# Designing a minibinder against a lipoprotein

The target is a lipoprotein, or possibly one domain of it: MKLNKLTLAAFMLFTFTGCGGGGGIYPQPSDKYPFEAKMKALLGDNLKIVNSLRKAEVQISSFRFEKDPNKLKKVINQLEKDGWILKGHGQGVDTYCLGANNSINIVSPTAIGVYDYQGGKLNITDYNSDAISYSYNKWGEDLCE

The starting binder is: DKKLKEKIAEEIEKMFKKAMFKIIQTLQRNSPYDDDGEDFQDTWNKMEKILKKFMKKLKKLLQ

Structure prediction before any mutation:
């Protein structure tokens, strides 16, 4: 019987304790979700992603598309495949989290007033579009508590 | 104790950085529906500079 599980477990514990929590001097943000790459692989390289803020410690990246239930379903399926957990339903907004530091709002305006599940209002200027908004916060996403 | 004061300063800095990001998130609530998108890089850098200056003063006062 091979001992690969014990070797892999020891290696994962070493990397978690030594590298994942900020133990390295210049840690790669290993807990960041590769949002741009994932969405372009899923929806095409010509996808227009807006990076409102992109730093090692924080990120806000988003895109929108004309309402298309199949495209929205593909995004949700990819998030679930990648381990994202639905945290809450707002009004026209579903919030997914990957751990404590990554959040995605799936915005599909369907009513007057659009609010995330914690009551945060989103201002909508185009009710014929859906949006996917990714947020990363090294110190924790309030929506993922 | 010196180590306790250092931990207090670290927690205060974390609280401010969380608040800084929360401010940015509030400002960007229109960004998914903005054709050009807003760029908050410079805003974040300015807030970070102010925080660094404040934290230097706070650490001196805690000594």
């Amino acid at each position: 019987m091979k001992l690969n599980k014990l070797t892999l477990a020891a290696f994962m514990l070493f990397t978690f304790t030594g590298c994942g929590g900020g133990g390295g001097i210049y840690p790669q943000p290993s807990d960041k979700y590769p949002f741009e790459a994932k969405m372009k692989a899923l929806l095409g390289d010509n996808l227009k992603i807006v990076n409102s803020l992109r730093k090692a410690e924080v990120q806000i990246s988003s895109f929108r598309f004309e309402k298309d239930p199949n495209k929205l379903k593909k995004v949700i399926n990819q998030l679930e495949k990648d381990g994202w957990i639905l945290k809450g339903h707002g009004q026209g907004v579903d919030t997914y989290c990957l751990g404590a530091n990554n959040s995605i709002n799936i915005v599909s305006p369907t009513a007057i007033g659009v609010y995330d599940y914690q009551g945060g209002k989103l201002n909508i200027t185009d009710y014929n579009s859906d949006a996917i908004s990714y947020s990363y916060n090294k110190w924790g996403e309030d929506l993922c508590e | 104790d010196k180590k306790l004061k250092e931990k207090i300063a670290e927690e205060i800095e974390k609280m401010f950085k969380k608040a800084m990001f929360k401010i940015i998130q509030t400002l960007q609530r229109n960004s998914p529906y903005d054709d050009d998108g807003e760029d908050f890089q410079d805003t974040w850098n300015k807030m970070e500079k102010i925080l660094k200056k404040f934290m230097k003063k706070l650490k001196k006062l805690l000594q």

The structures and effects that follow are computed predictions, not measurements, and real binding may differ.

## Q25M + E38F

With Q25M + E38F, the modelled interaction stays about the same. In the binder's first helix, Q25 hydrogen-bonds to target S135 and E141, whereas methionine rests against target I60 in a shifted pose. Binder loop position 38 holds target S52 through its backbone, which phenylalanine does too. The starting design remains the running best.

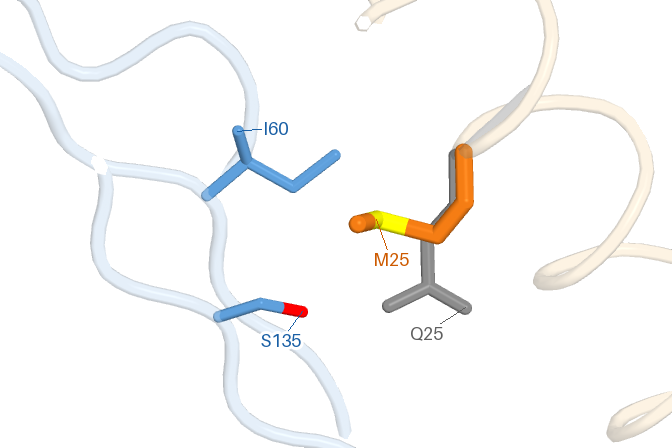
Q25M near target I60 and S135, with the old side chain gray, the new one orange and target residues blue. The close-ups each come from a single predicted structure, whose polar contacts are dashed; a bond that most other predictions lack is treated as absent in the text.

## Q28I + W44L

Q28I + W44L leaves the modelled interaction essentially level, so neither mutation is kept. As the pose shifts, isoleucine in the first helix adds target S52 and L53 to the existing I60 contact. In the second helix, W44 covers target L53, K55, V58 and W139, while the smaller leucine reaches only K55. Gain and loss may cancel.

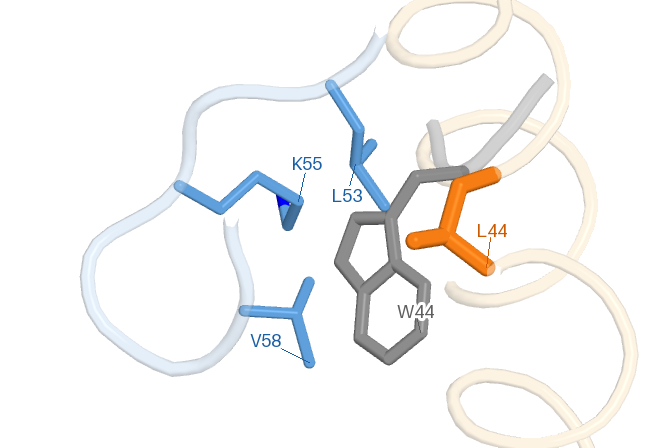
W44L beside target L53, K55 and V58.

## K18L + P32G

For K18L + P32G, the modelled interaction hardly changes. Binder K18 lies against target W139, but leucine finds no lasting partner in the shifted pose. In the loop, P32 only grazes target R64, while glycine makes backbone hydrogen bonds to target N123 and T125. That is not enough to displace the starting design.

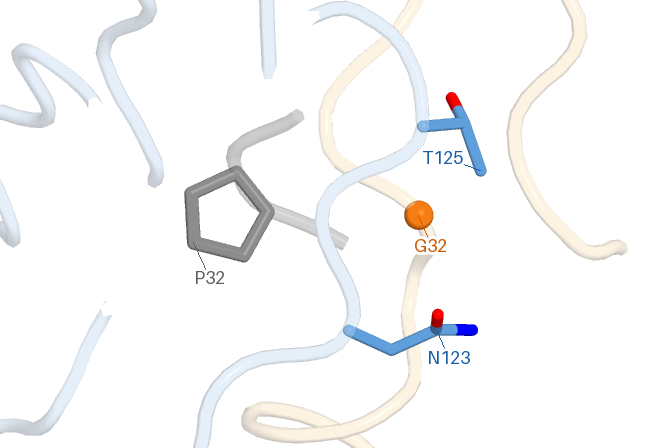
P32G with target N123 and T125.

## K22R + Y33F

K22R + Y33F makes the modelled interaction stronger. Arginine in the first helix preserves lysine's salt bridge to target D142. In the loop, removing the tyrosine hydroxyl costs a hydrogen bond to the backbone of target S129, but the ring stays against target V107, I124 and A131 and adds P109 and D130. This partly nonpolar patch may suit a plain ring, though either mutation could be responsible. Both enter the running best.

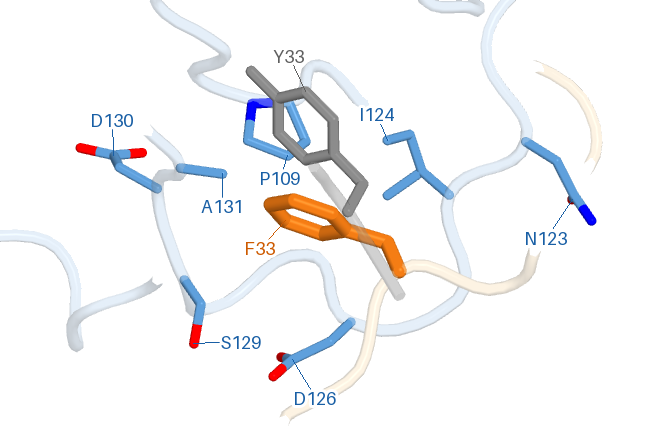
Y33F among target P109, I124, D126, S129, D130 and A131.

## P32G + D35P

The modelled interaction gets stronger with P32G + D35P, and we carry both forward. Glycine replaces a faint proline contact with a backbone hydrogen bond to target N123. Binder position 35 gives up its salt bridge to target R64, and the new proline nestles against target V50, F63 and R64. Binder D34 takes over the salt bridge, and F33 gains target L122 and S133. Moving the rigid proline along the loop plausibly helps it fit this surface.

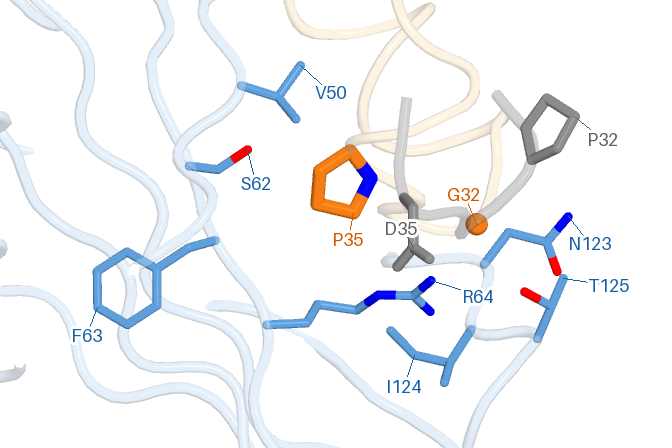
P32G and D35P near target V50, F63, R64, N123 and T125.

## K17N + R22E

K17N + R22E makes the modelled interaction much weaker and is dropped. Binder K17 pairs with target E57 and lies along W139, whereas asparagine merely brushes W139. Glutamate at 22 loses the salt bridge to target D142. The pose shifts, and binder F21 leaves target L53 and V58. The likely lesson is that these acidic target loops favor positive partners on the first helix.

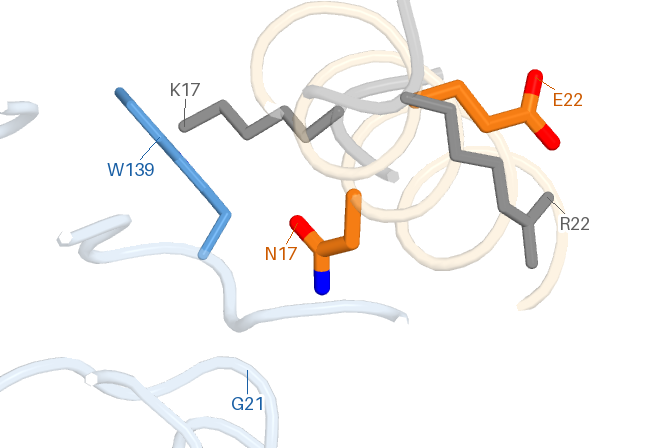
K17N and R22E, with target W139 and G21.

## R22T + F40S

With R22T + F40S, the modelled interaction becomes far weaker, and the model cannot place the binder reliably. In the running best, which stands, R22 pairs with target D142, while loop residue F40 leans on target S52 and shares a backbone hydrogen bond with it. The mutations remove a charge and a ring together, and we have no dependable new contacts to tell us which matters more.

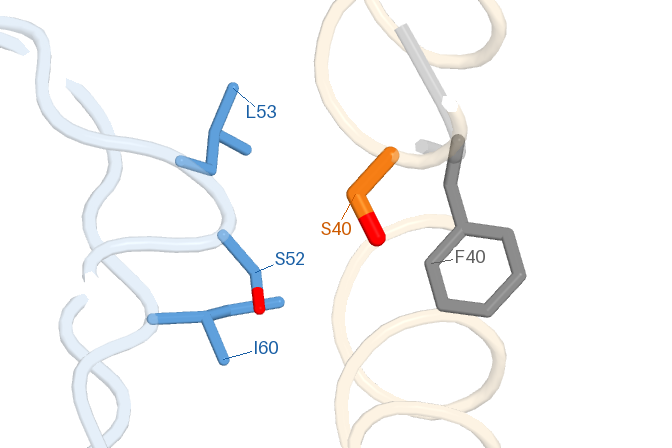
F40S near target S52, L53 and I60.

## D34R + E38N

D34R + E38N produces no real change in the modelled interaction and is not kept. Reversing the charge at binder position 34 removes its salt bridge to target R64, while asparagine at 38 still hydrogen-bonds to target S52, through the backbone. Binder R29 regains a salt bridge to target D116, which may compensate. The pairing of D34 with R64 looks dispensable.

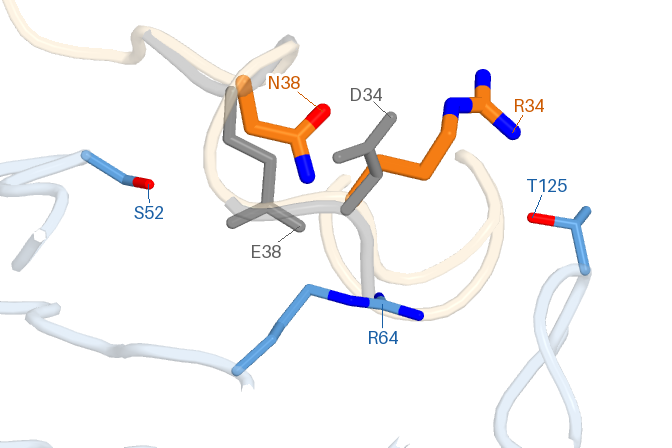
D34R and E38N with target S52, R64 and T125.

## K18L + D39N

K18L + D39N gives a stronger modelled interaction and becomes the running best. Binder K18 has only glancing contacts at this stage, whereas leucine settles against target W139 and E141, a reasonable fit for a nonpolar side chain beside tryptophan. Loop position 39 stays marginal, near target S52. Binder K14 gains a salt bridge to target E141, and I24 reaches target L53. K18L brought no gain alongside P32G earlier, so any benefit may depend on the reshaped loop or on D39N.

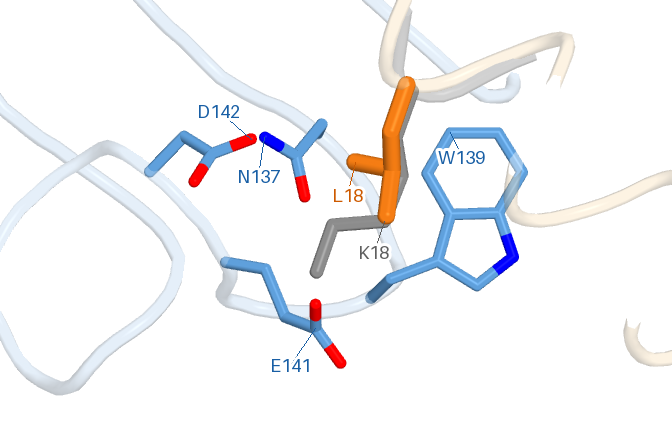
K18L beside target N137, W139, E141 and D142.

## I12V + Q25L

The modelled interaction holds steady with I12V + Q25L, and the running best is unchanged. Binder position 12, in the first helix, has no persistent target contact with either residue. Q25 now lies against target I60, and leucine simply does the same. As with methionine earlier, a more hydrophobic side chain here offers no evident advantage.

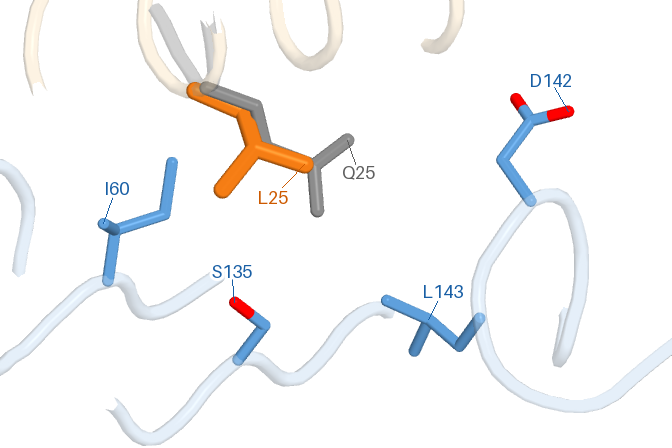
Q25L near target I60, S135, D142 and L143.

## K7A + F40Y

K7A + F40Y leaves the modelled interaction much as it is, and we keep neither. Binder position 7 stays clear of the target before and after. Tyrosine at 40 reproduces phenylalanine's side-chain contact and backbone hydrogen bond with target S52, so there appears to be room for a hydroxyl.

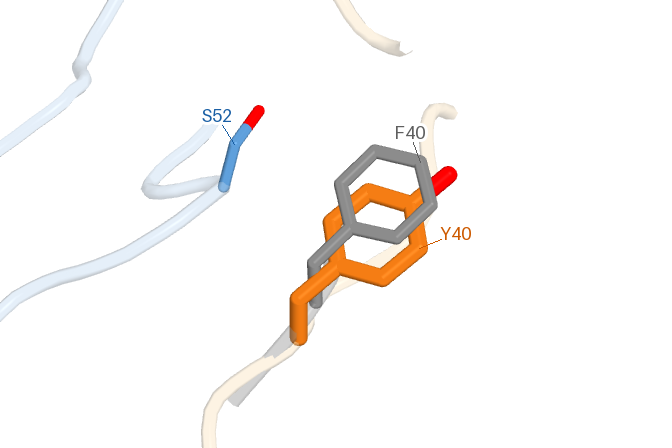
F40Y against target S52.

## F21D + E38L

With F21D + E38L, the modelled interaction gets much weaker, and the pair is discarded. Binder F21 sits in a largely hydrophobic patch of target V58, I60, Y136, N137 and L143. Aspartate hydrogen-bonds to N137 but abandons the rest and brings negative charge close to target D142. The pose moves, breaking the salt bridges of binder K14 and K17. Position 38 only skims target S52 either way, so F21D is the probable cause.

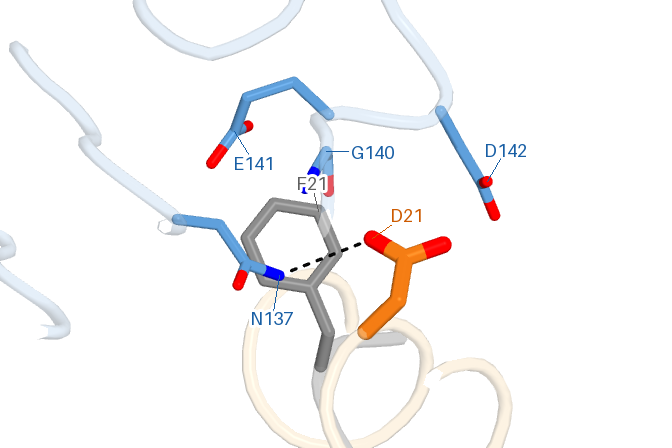
F21D near target N137, G140, E141 and D142.

## I12T + R29Y

I12T + R29Y makes little difference to the modelled interaction, so the running best stays. Binder position 12 again has no lasting contact. Near the end of the first helix, R29 forms a salt bridge with target D116. Tyrosine instead hydrogen-bonds to target D116 and N105, adds G120, and retains the L122 contact and the backbone bond to N123. It seems an even exchange.

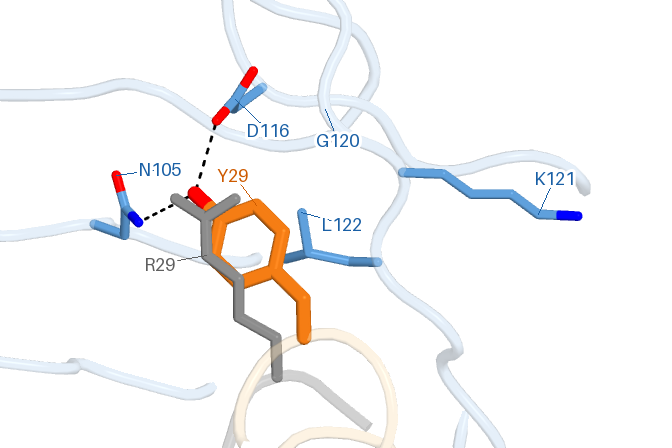
R29Y among target N105, D116, G120, K121 and L122.

## R22K + F40W

R22K + F40W sharply weakens the modelled interaction, leaving no trustworthy placement of the binder, and is not carried forward. Lysine at 22 paired with target D142 in the starting design, so suspicion falls mainly on tryptophan. Its larger ring may not fit where binder F40 meets target S52, though there are no reliable contacts to confirm that.

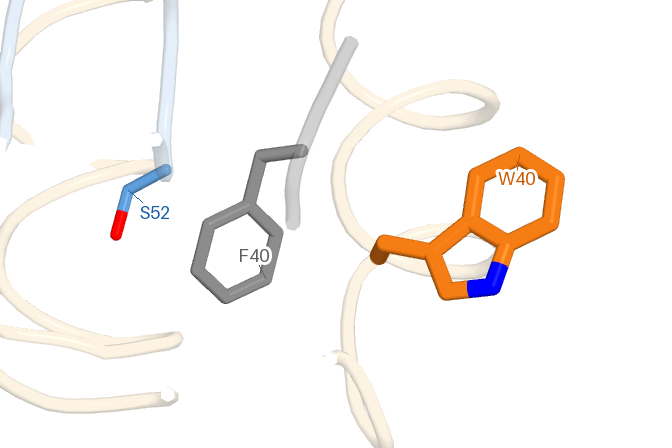
F40W beside target S52, laid onto the earlier design's pose.

## I24E + P35V

The modelled interaction is far weaker with I24E + P35V, and both are dropped. Binder I24 covers the hydrophobic target residues L53 and I60. In a shifted pose, glutamate lies against target V58 and N137, close to the like-charged E141. Valine at 35 makes only light contact where proline rested on target R64, and binder K14 and K17 lose their salt bridges. The misplaced charge is a likely culprit, though losing the proline may contribute.

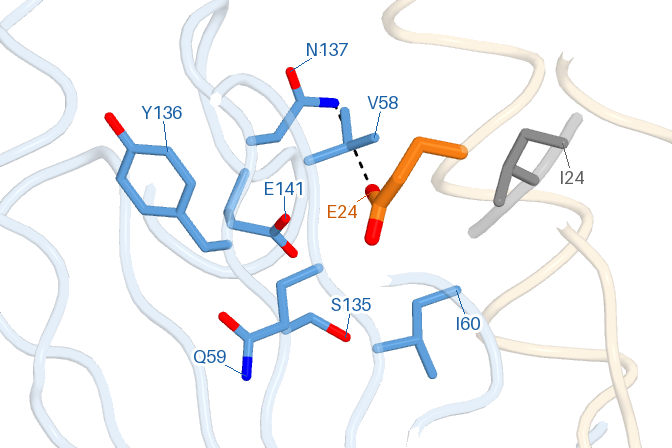
I24E near target V58, I60, N137 and E141.

## I12F + F33E

I12F + F33E gives a weaker modelled interaction, so we stay with the running best. Binder position 12 still has no regular target partner. Glutamate at 33 hydrogen-bonds to target N105 and S133 and still touches V107 and L122, but loses A131. Binder I24 and Q25 also leave target I60. The new hydrogen bonds probably cannot repay the cost of putting a charge where an aromatic ring sat.

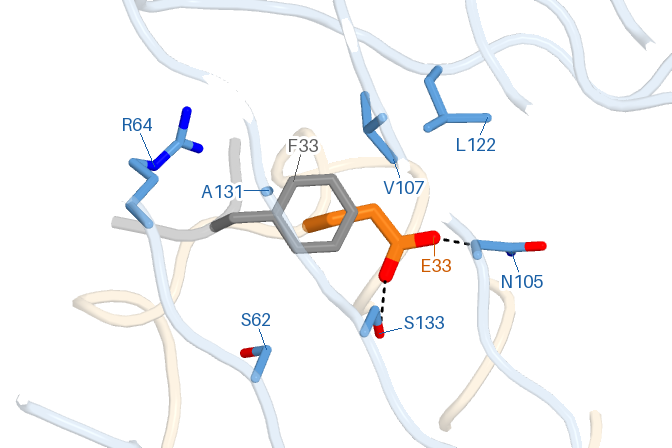
F33E among target N105, V107, L122, A131 and S133.

## F40E + E48I

With F40E + E48I, the modelled interaction becomes much weaker, and neither is kept. Isoleucine in the second helix removes a like-charge approach to target E57, which should be harmless or helpful. Glutamate at 40 still touches target S52 but loses the backbone hydrogen bond. The pose shifts, and binder K14 and K17 lose their salt bridges. F40E looks the likelier cause.

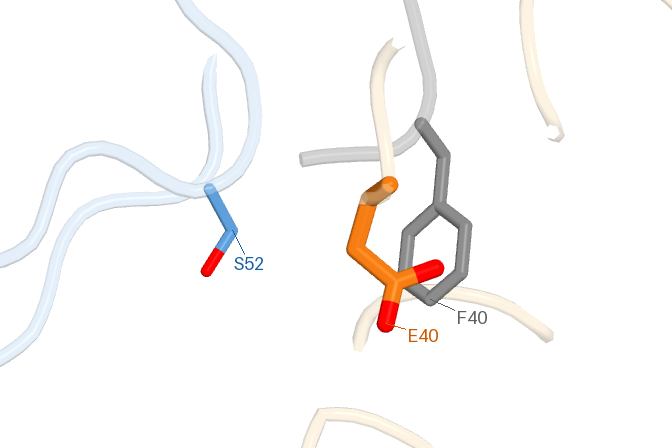
F40E beside target S52.

## What this target wants from a binder

The best design overall carries K18L, K22R, P32G, Y33F, D35P and D39N. Its modelled interaction is much stronger than the starting design's, and its interface is predicted with confidence.

Its sequence is: DKKLKEKIAEEIEKMFKLAMFRIIQTLQRNSGFDPDGENFQDTWNKMEKILKKFMKKLKKLLQ

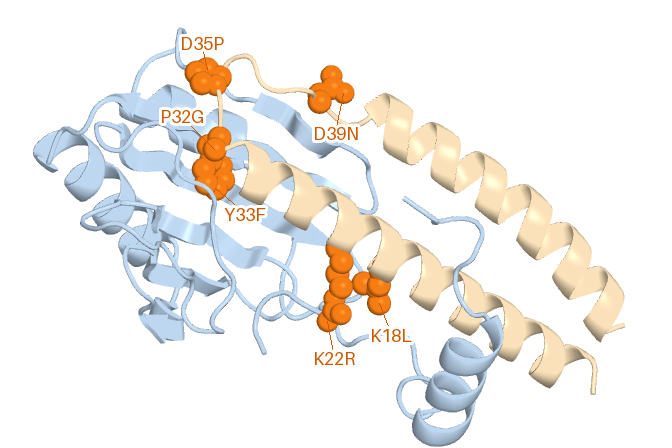
The final complex, with the target pale blue, the binder pale orange and side chains that differ from the start as orange spheres.

Because the mutations come in pairs, individual preferences are inferences. On the binder's first helix, the predictions favor hydrophobic F21 and I24 over the target strands bearing L53, V58 and I60, with L18 beside target W139. Around them they favor positive side chains: binder K14, K17 and R22, facing target E141, E57 and D142.

In the binder's loop, they favor phenylalanine at 33 against target V107, L122 and A131, flanked by a flexible G32 and a rigid P35. Position 40 appears to need phenylalanine or tyrosine, with its backbone bonded to target S52. In the second helix, Q41, W44 and N45 contact the target's L53 to K55 stretch, although leucine is tolerated at 44 alongside Q28I.

Binder positions 7, 12, 25, 29, 34 and 38 look comparatively forgiving. The predictions argue against acidic residues at 21, 22, 24, 33 and 40, against removing the positive charges that face the target's acidic loops, and against serine or tryptophan at 40.